# Binder edits at the interface with an MmcQ/YjbR family protein

The target is an MmcQ/YjbR family DNA-binding protein from Bacteroidales. Its binding site spans several strands and their neighboring loops, where aromatic and methionine side chains lie among acidic and basic residues.

Target sequence: MDIEALRDYCLSKGLATECFPFDETTLVFKVGSKMFAWVDLENPEWVILKSDPDEAIDLRDRYADILPAYHMNKKHWIQVRLEGGVPARVLKELVDCSYRLVIAKMTRKERMSLFPDGKYF

Starting 73-residue minibinder: GMTIEELRAKYEKVKAEIEAGKKGYLSKDVEKKYKDLIKELKEALEEDDDYDLPIYLYYFTLHKAFKKAKAAQ

Here is the predicted structure of the unmutated complex.
Amino acid sequence: MDIEALRDYCLSKGLATECFPFDETTLVFKVGSKMFAWVDLENPEWVILKSDPDEAIDLRDRYADILPAYHMNKKHWIQVRLEGGVPARVLKELVDCSYRLVIAKMTRKERMSLFPDGKYF
Amino acid sequence: GMTIEELRAKYEKVKAEIEAGKKGYLSKDVEKKYKDLIKELKEALEEDDDYDLPIYLYYFTLHKAFKKAKAAQ
Repeated sequence: MDIEALRDYCLSKGLATECFPFDETTLVFKVGSKMFAWVDLENPEWVILKSDPDEAIDLRDRYADILPAYHMNKKHWIQVRLEGGVPARVLKELVDCSYRLVIAKMTRKERMSLFPDGKYF
Repeated sequence: GMTIEELRAKYEKVKAEIEAGKKGYLSKDVEKKYKDLIKELKEALEEDDDYDLPIYLYYFTLHKAFKKAKAAQ
């Protein structure tokens, strides 16, 4: 799965947008105020995603192309190599998980503002 | 501790000072501000599992701006 396919998939998520909020090379995918994926365009072979800590341990054991996020000594963030050994369906599932995790961290007020029907995917 | 809005404001100021020095000189004052802010950002990242991606990206992009400015000297 290449970077264009990743971008298209991230933007297919409900209310997802892309932006460069820090500099010209830091591409960020957001839902509301929350960032759920990003790519350093100076190292575009990696996407950084939020992950459940226990699932992240299992994922890193299964896939050589899934690592702890660079400079983030946090148990919640992984980096996944694009166009590597991670199947496209798995990468899409990881994007979905990251998207849901950041929505779960929103206040109820923000979540209801974005998703008045209570539906988000 | 500092709020994320306070960290962002400090980040924007220090990053602008680093980038303003691009034509051959980072002052010792700017280097100190950079090092102090990097320490604050690292401490914020270590204190809570609930910190969002923004704090990491302040750290990452500030570090990248500083390295680019140093390489230009």

All structures and effects on binding are computed, not measured. Each round edits the parent sequence, the best design so far, and is compared with it. The parent stays the same unless an edit is said to be carried forward.

## Helices 2 and 3

Round 1 makes Y58F in binder helix 3, and predicted binding is unchanged. Either ring rests against target Phe22, so the tyrosine hydroxyl appears dispensable.

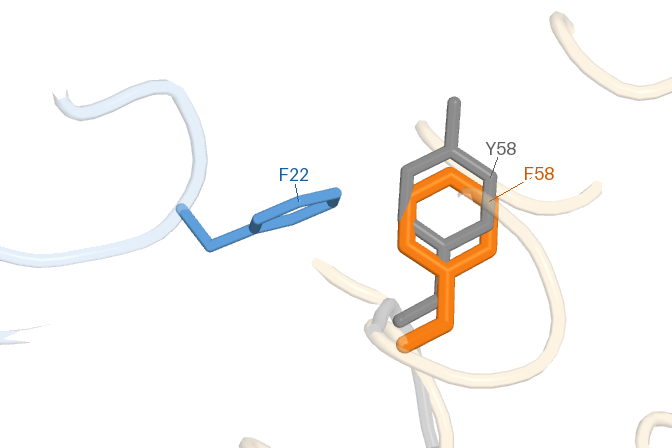
Y58F beside target Phe22, with the old side chain gray, the new one orange and target residues blue. Dashes in these pictures mark polar contacts in a single prediction; only those that persist from model to model count as bonds in the text.

In round 2, K64D in helix 3 is predicted to destabilize the complex severely. Binder Lys64 forms salt bridges with target Asp23, Asp40 and Glu42 and hydrogen bonds to Thr25. The aspartate variant cannot be docked reliably, plausibly because it brings negative charge to an acidic patch.

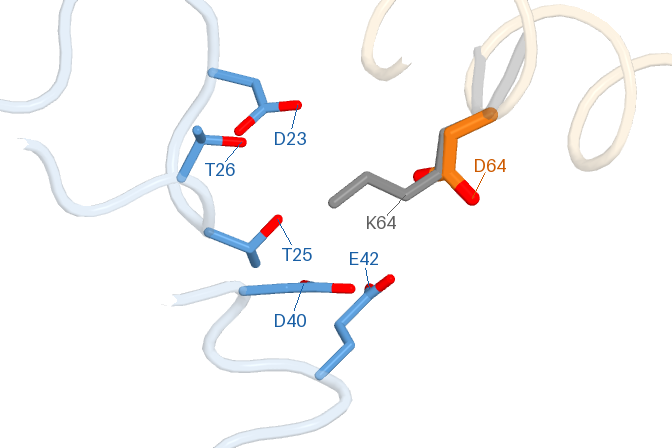
K64D overlaid on the earlier pose, with target Asp23, Thr25, Asp40 and Glu42.

Round 3 combines E46Q+L53N, in helices 2 and 3, with no clear change in predicted binding. Position 46 has no lasting target contact in either form. Asn53 gives up the leucine's packing on target Met35, Trp38 and Trp77, while binder Asp52 gains a salt bridge to target Lys50, which may partly compensate.

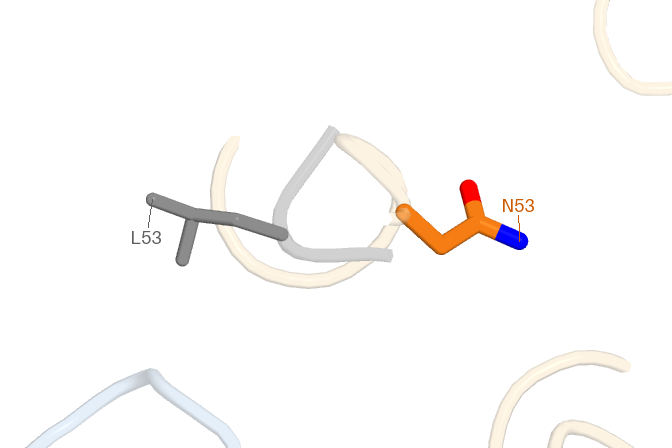
L53N, with the old binder overlaid on the new pose and no target residue close enough to draw.

K39E, in round 4, leaves predicted binding unchanged. Neither side chain at this helix 2 position engages the target, although binder Tyr59 loses its contact with target His71.

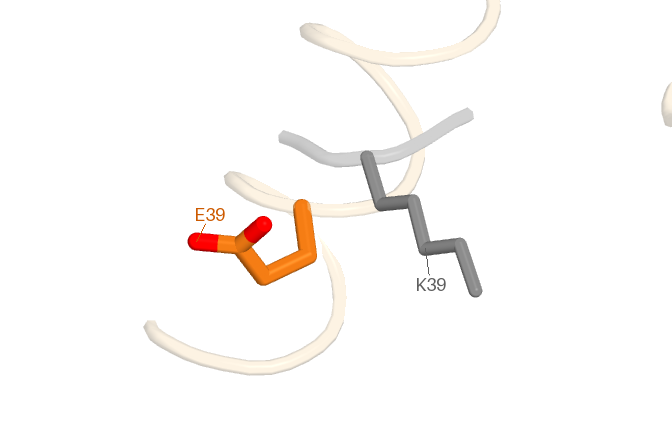
K39E, with no target residue close enough to draw.

## The acidic loop and helix 1

Round 5 introduces D50G+Y59R, and predicted binding stays about level. In the binder loop before helix 3, Gly50 loses the aspartate's salt bridge to target Lys105 and only grazes Asn73 and Trp77. In helix 3, Arg59 lacks the tyrosine's contact with target His71, which binder Phe60 now touches.

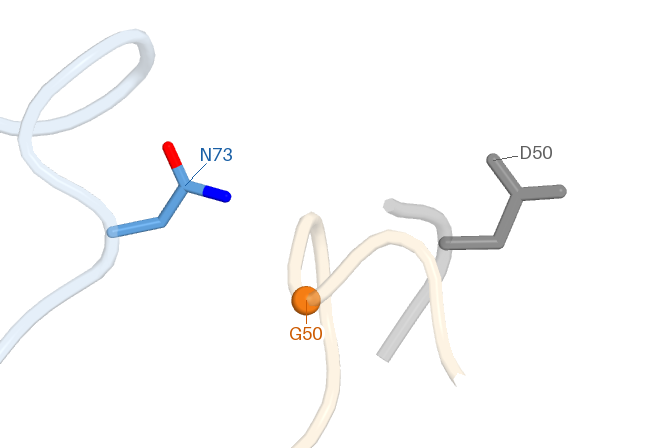
D50G near target Asn73, with the old binder overlaid on the new pose.

Round 6, R8K in helix 1, has no evident effect on predicted binding. The edit keeps the positive charge, and neither residue contacts the target consistently.

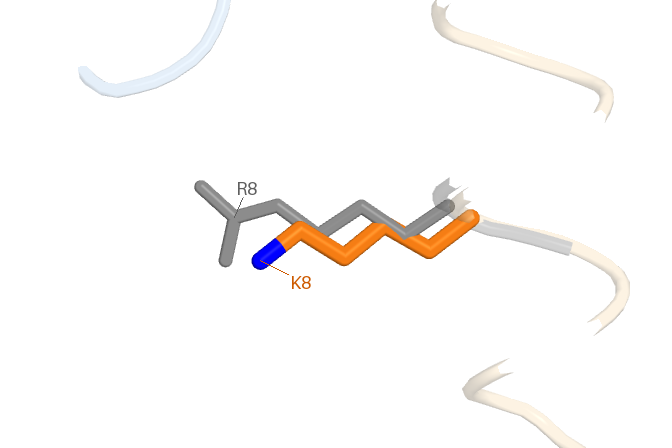
R8K, with no target residue near enough to show.

With D50E in round 7, predicted binding is again unchanged. The longer acid does not maintain the salt bridge to target Lys105. Together with round 5, this suggests that the bridge contributes little.

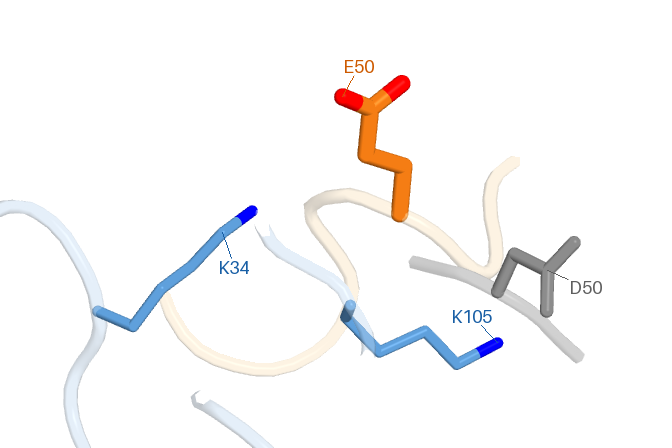
D50E with target Lys34 and Lys105.

## The aromatic and hydrophobic contacts

Round 8 makes F60Y in helix 3, which is predicted to stabilize the complex. The ring still packs against target Trp38, Asp40 and Tyr70, and its new hydroxyl allows a hydrogen bond to Asp40. That bond probably explains the gain, even though binder Lys64 loses its salt bridge to target Asp23. F60Y is carried forward.

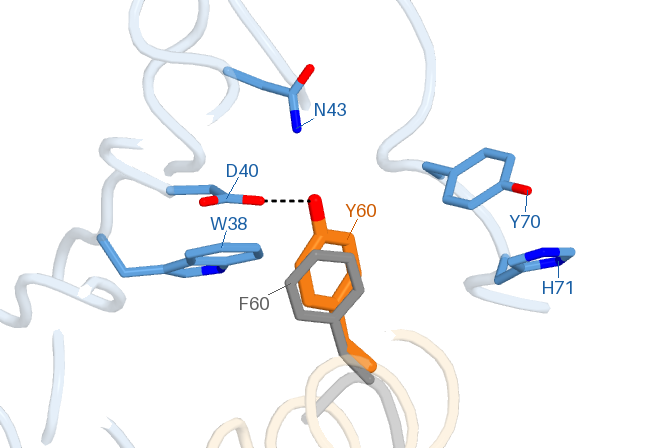
F60Y with target Trp38, Asp40, Tyr70 and His71.

In round 9, Y11I+L53I reduces predicted binding. In helix 1, Ile11 loses the tyrosine's contact with target Phe22. The pose shifts, and binder Ile53 lies against target Pro21 and Phe22 instead of Met35, Trp38 and Trp77. Either edit could be responsible.

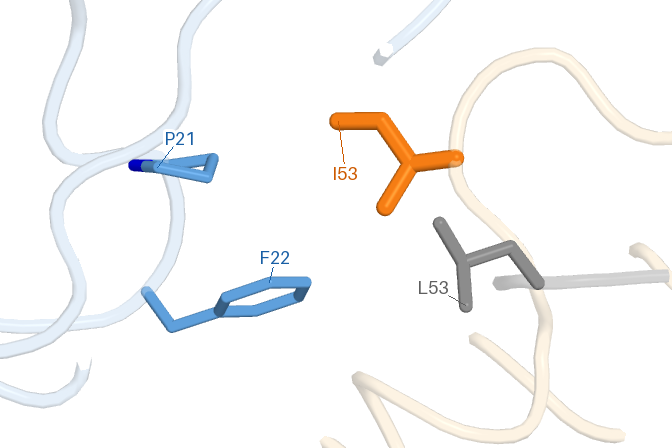
L53I with target Pro21 and Phe22, the old binder overlaid on the new pose.

Predicted binding is unchanged by Y59E in round 10. The glutamate only brushes target His71, where the tyrosine packs. As in round 5, a ring here seems optional.

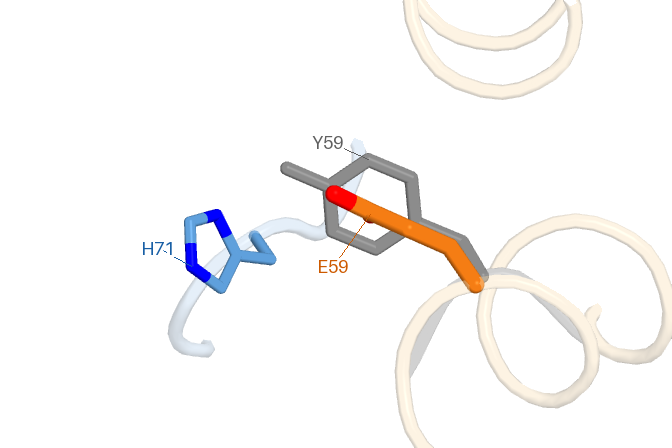
Y59E beside target His71.

Round 11 tests Y11Q, and predicted binding is reduced. The glutamine fails to keep the tyrosine's contact with target Phe22. Isoleucine also loses this contact, suggesting that a large aromatic side chain is needed to reach it from helix 1.

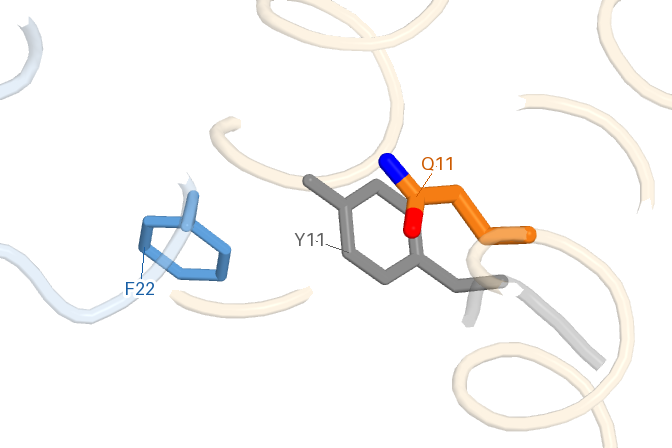
Y11Q beside target Phe22.

Y58D, in round 12, sharply reduces predicted binding. A small, charged group replaces the ring against target Phe22, and no dependable pose emerges. Since phenylalanine is tolerated, this position probably requires a nonpolar surface.

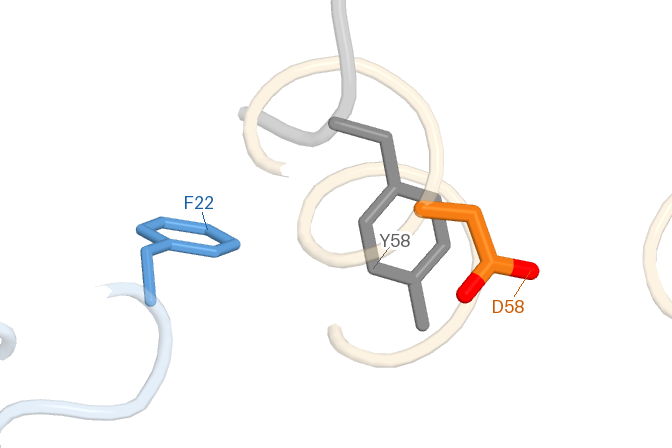
Y58D beside target Phe22.

In round 13, L53N alone is predicted to destabilize the complex. The polar asparagine again abandons target Met35, Trp38 and Trp77, and binder Asp50 loses a salt bridge that it makes to target Lys50 in this parent. The same edit is neutral in round 3, with E46Q and an earlier parent, so the leucine's value seems to depend on context.

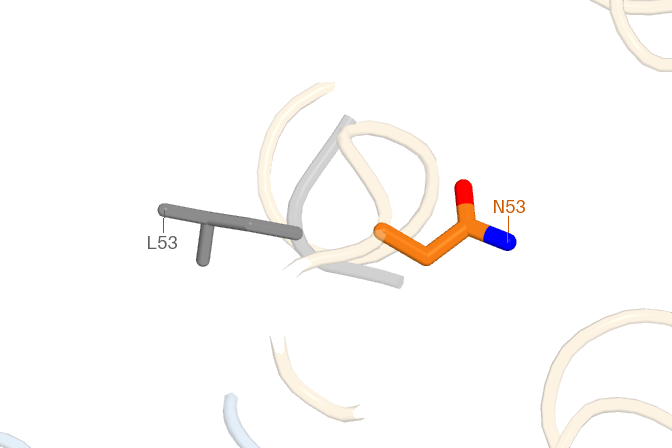
L53N, with the old binder overlaid on the new pose and no target residue near enough to show.

## Charged residues at either end of helix 3

Round 14 makes K64Q, and predicted binding falls. The neutral glutamine only grazes target Asp40, without the lysine's salt bridges to Asp40 and Glu42 or its hydrogen bond to Thr25. Polarity alone appears insufficient.

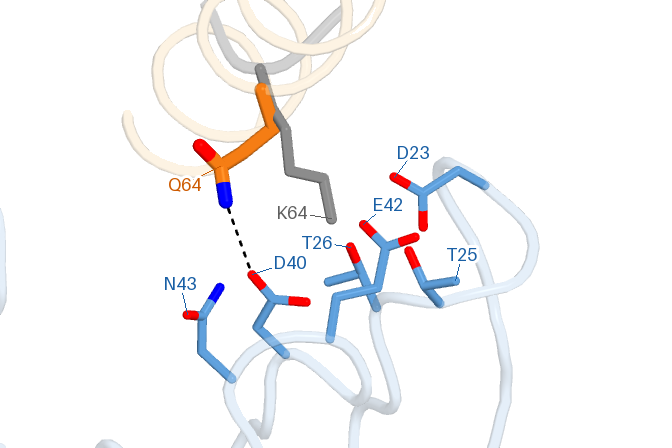
K64Q with target Asp23, Thr25, Asp40 and Glu42.

D49F, in the binder loop, leaves predicted binding about the same in round 15. Phe49 loses the backbone hydrogen bond to target His76 and finds no steady replacement. New contacts from binder Tyr56 to target Ala69, and from binder Tyr59 to target Met72, may offset the loss.

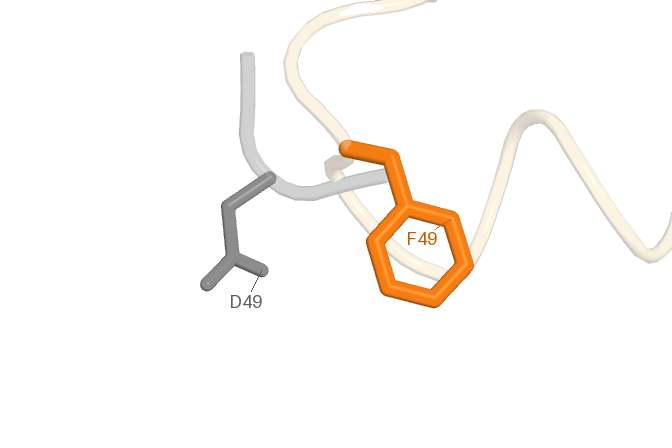
D49F, with the old binder overlaid on the new pose and no target residue close enough to draw.

In round 16, K64A is predicted to destabilize the complex greatly. Alanine offers neither charge nor reach toward target Thr25, Asp40 and Glu42, and the binder has no reliable pose. All the replacements at position 64 point to a need for a long, positively charged side chain.

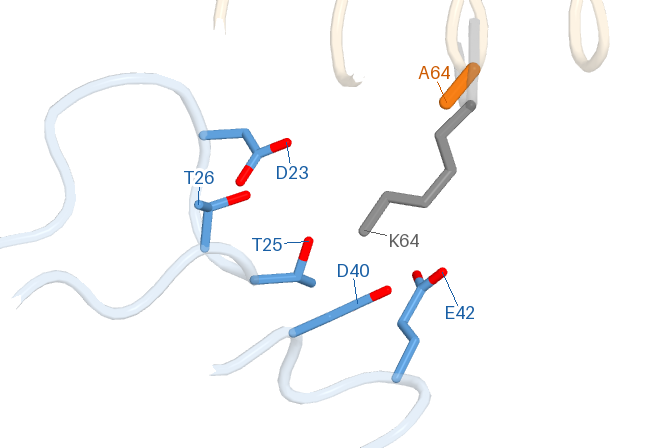
K64A with target Asp23, Thr25, Asp40 and Glu42.

## Helix 1 and the junction of the loop with helix 3

Round 17 pairs Y11W+P54E, and predicted binding is improved. Binder Trp11 keeps the contact with target Phe22, and Glu54, early in helix 3, packs on target Met35 as the proline does. Binder Arg8 gains a hydrogen bond to the backbone of target Pro21, while binder Lys15 loses one to that of Phe22. The larger ring may cover Phe22 better, but the two effects cannot be separated. Both edits are carried forward.

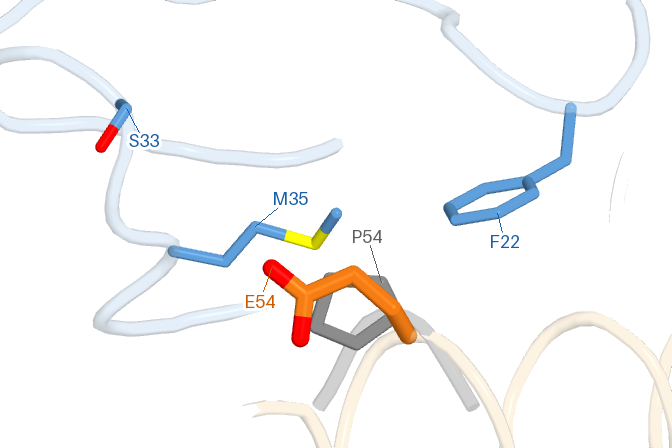
P54E with target Phe22, Ser33 and Met35.

In round 18, I55L in helix 3 is predicted to stabilize the complex. Neither residue contacts the target steadily, so the effect is probably indirect, perhaps because leucine suits a helix better. The nearby loop exchanges contacts: binder Asp49 bridges to target Lys75 instead of Lys74, and binder Asp50 pairs with target Lys50 and packs on His76. I55L is carried forward.

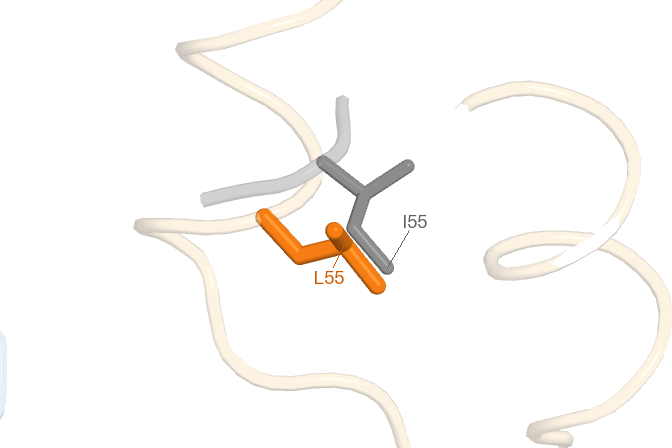
I55L, with no target residue close enough to draw.

Round 19 makes D49A, and predicted binding is reduced. In this parent, binder Asp49 hydrogen bonds to target Asn73 and forms a salt bridge with Lys75, whereas alanine makes only a backbone hydrogen bond to His76. The aspartate has neither of those contacts in the parent of round 15, which may explain why phenylalanine is tolerated there.

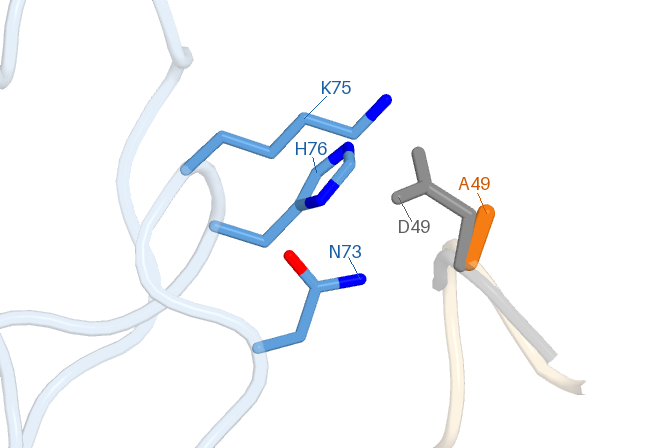
D49A with target Asn73, Lys75 and His76.

## The interface as a whole

The best design comes from round 18 and carries Y11W+P54E+I55L+F60Y. Its predicted binding is much improved over the start, and its interface is modelled with confidence.

Final sequence: GMTIEELRAKWEKVKAEIEAGKKGYLSKDVEKKYKDLIKELKEALEEDDDYDLELYLYYYTLHKAFKKAKAAQ

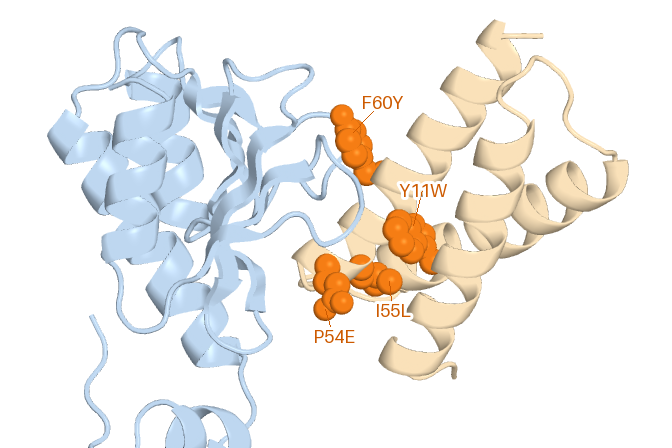
The final complex, with the target pale blue, the binder pale orange and side chains that differ from the start as orange spheres.

The predictions favor a binder whose helix 3 covers the target's hydrophobic surface and also pairs with its acidic patch. Target Phe22 calls for aromatic partners: tyrosine or phenylalanine at binder position 58, and tyrosine or tryptophan at 11. Leucine is preferred at 53, against target Met35, Trp38 and Trp77. Binder Tyr56, Leu57 and Thr61 complete this surface but are untested. At the acidic patch, the favored residues are tyrosine at 60, hydrogen bonded to target Asp40, and lysine at 64, paired with Asp40 and Glu42.

Leucine at binder position 55 is predicted to help without direct contact, and aspartate at 49 is worth keeping where it reaches target Asn73 and Lys75. Binder positions 8, 39, 50 and 59 tolerate the edits tried, though only in earlier parents. The predictions argue most strongly against removing or reversing the charge at 64 and against an acid at 58. They also disfavor losing the ring at 11 and, in some contexts, a polar residue at 53.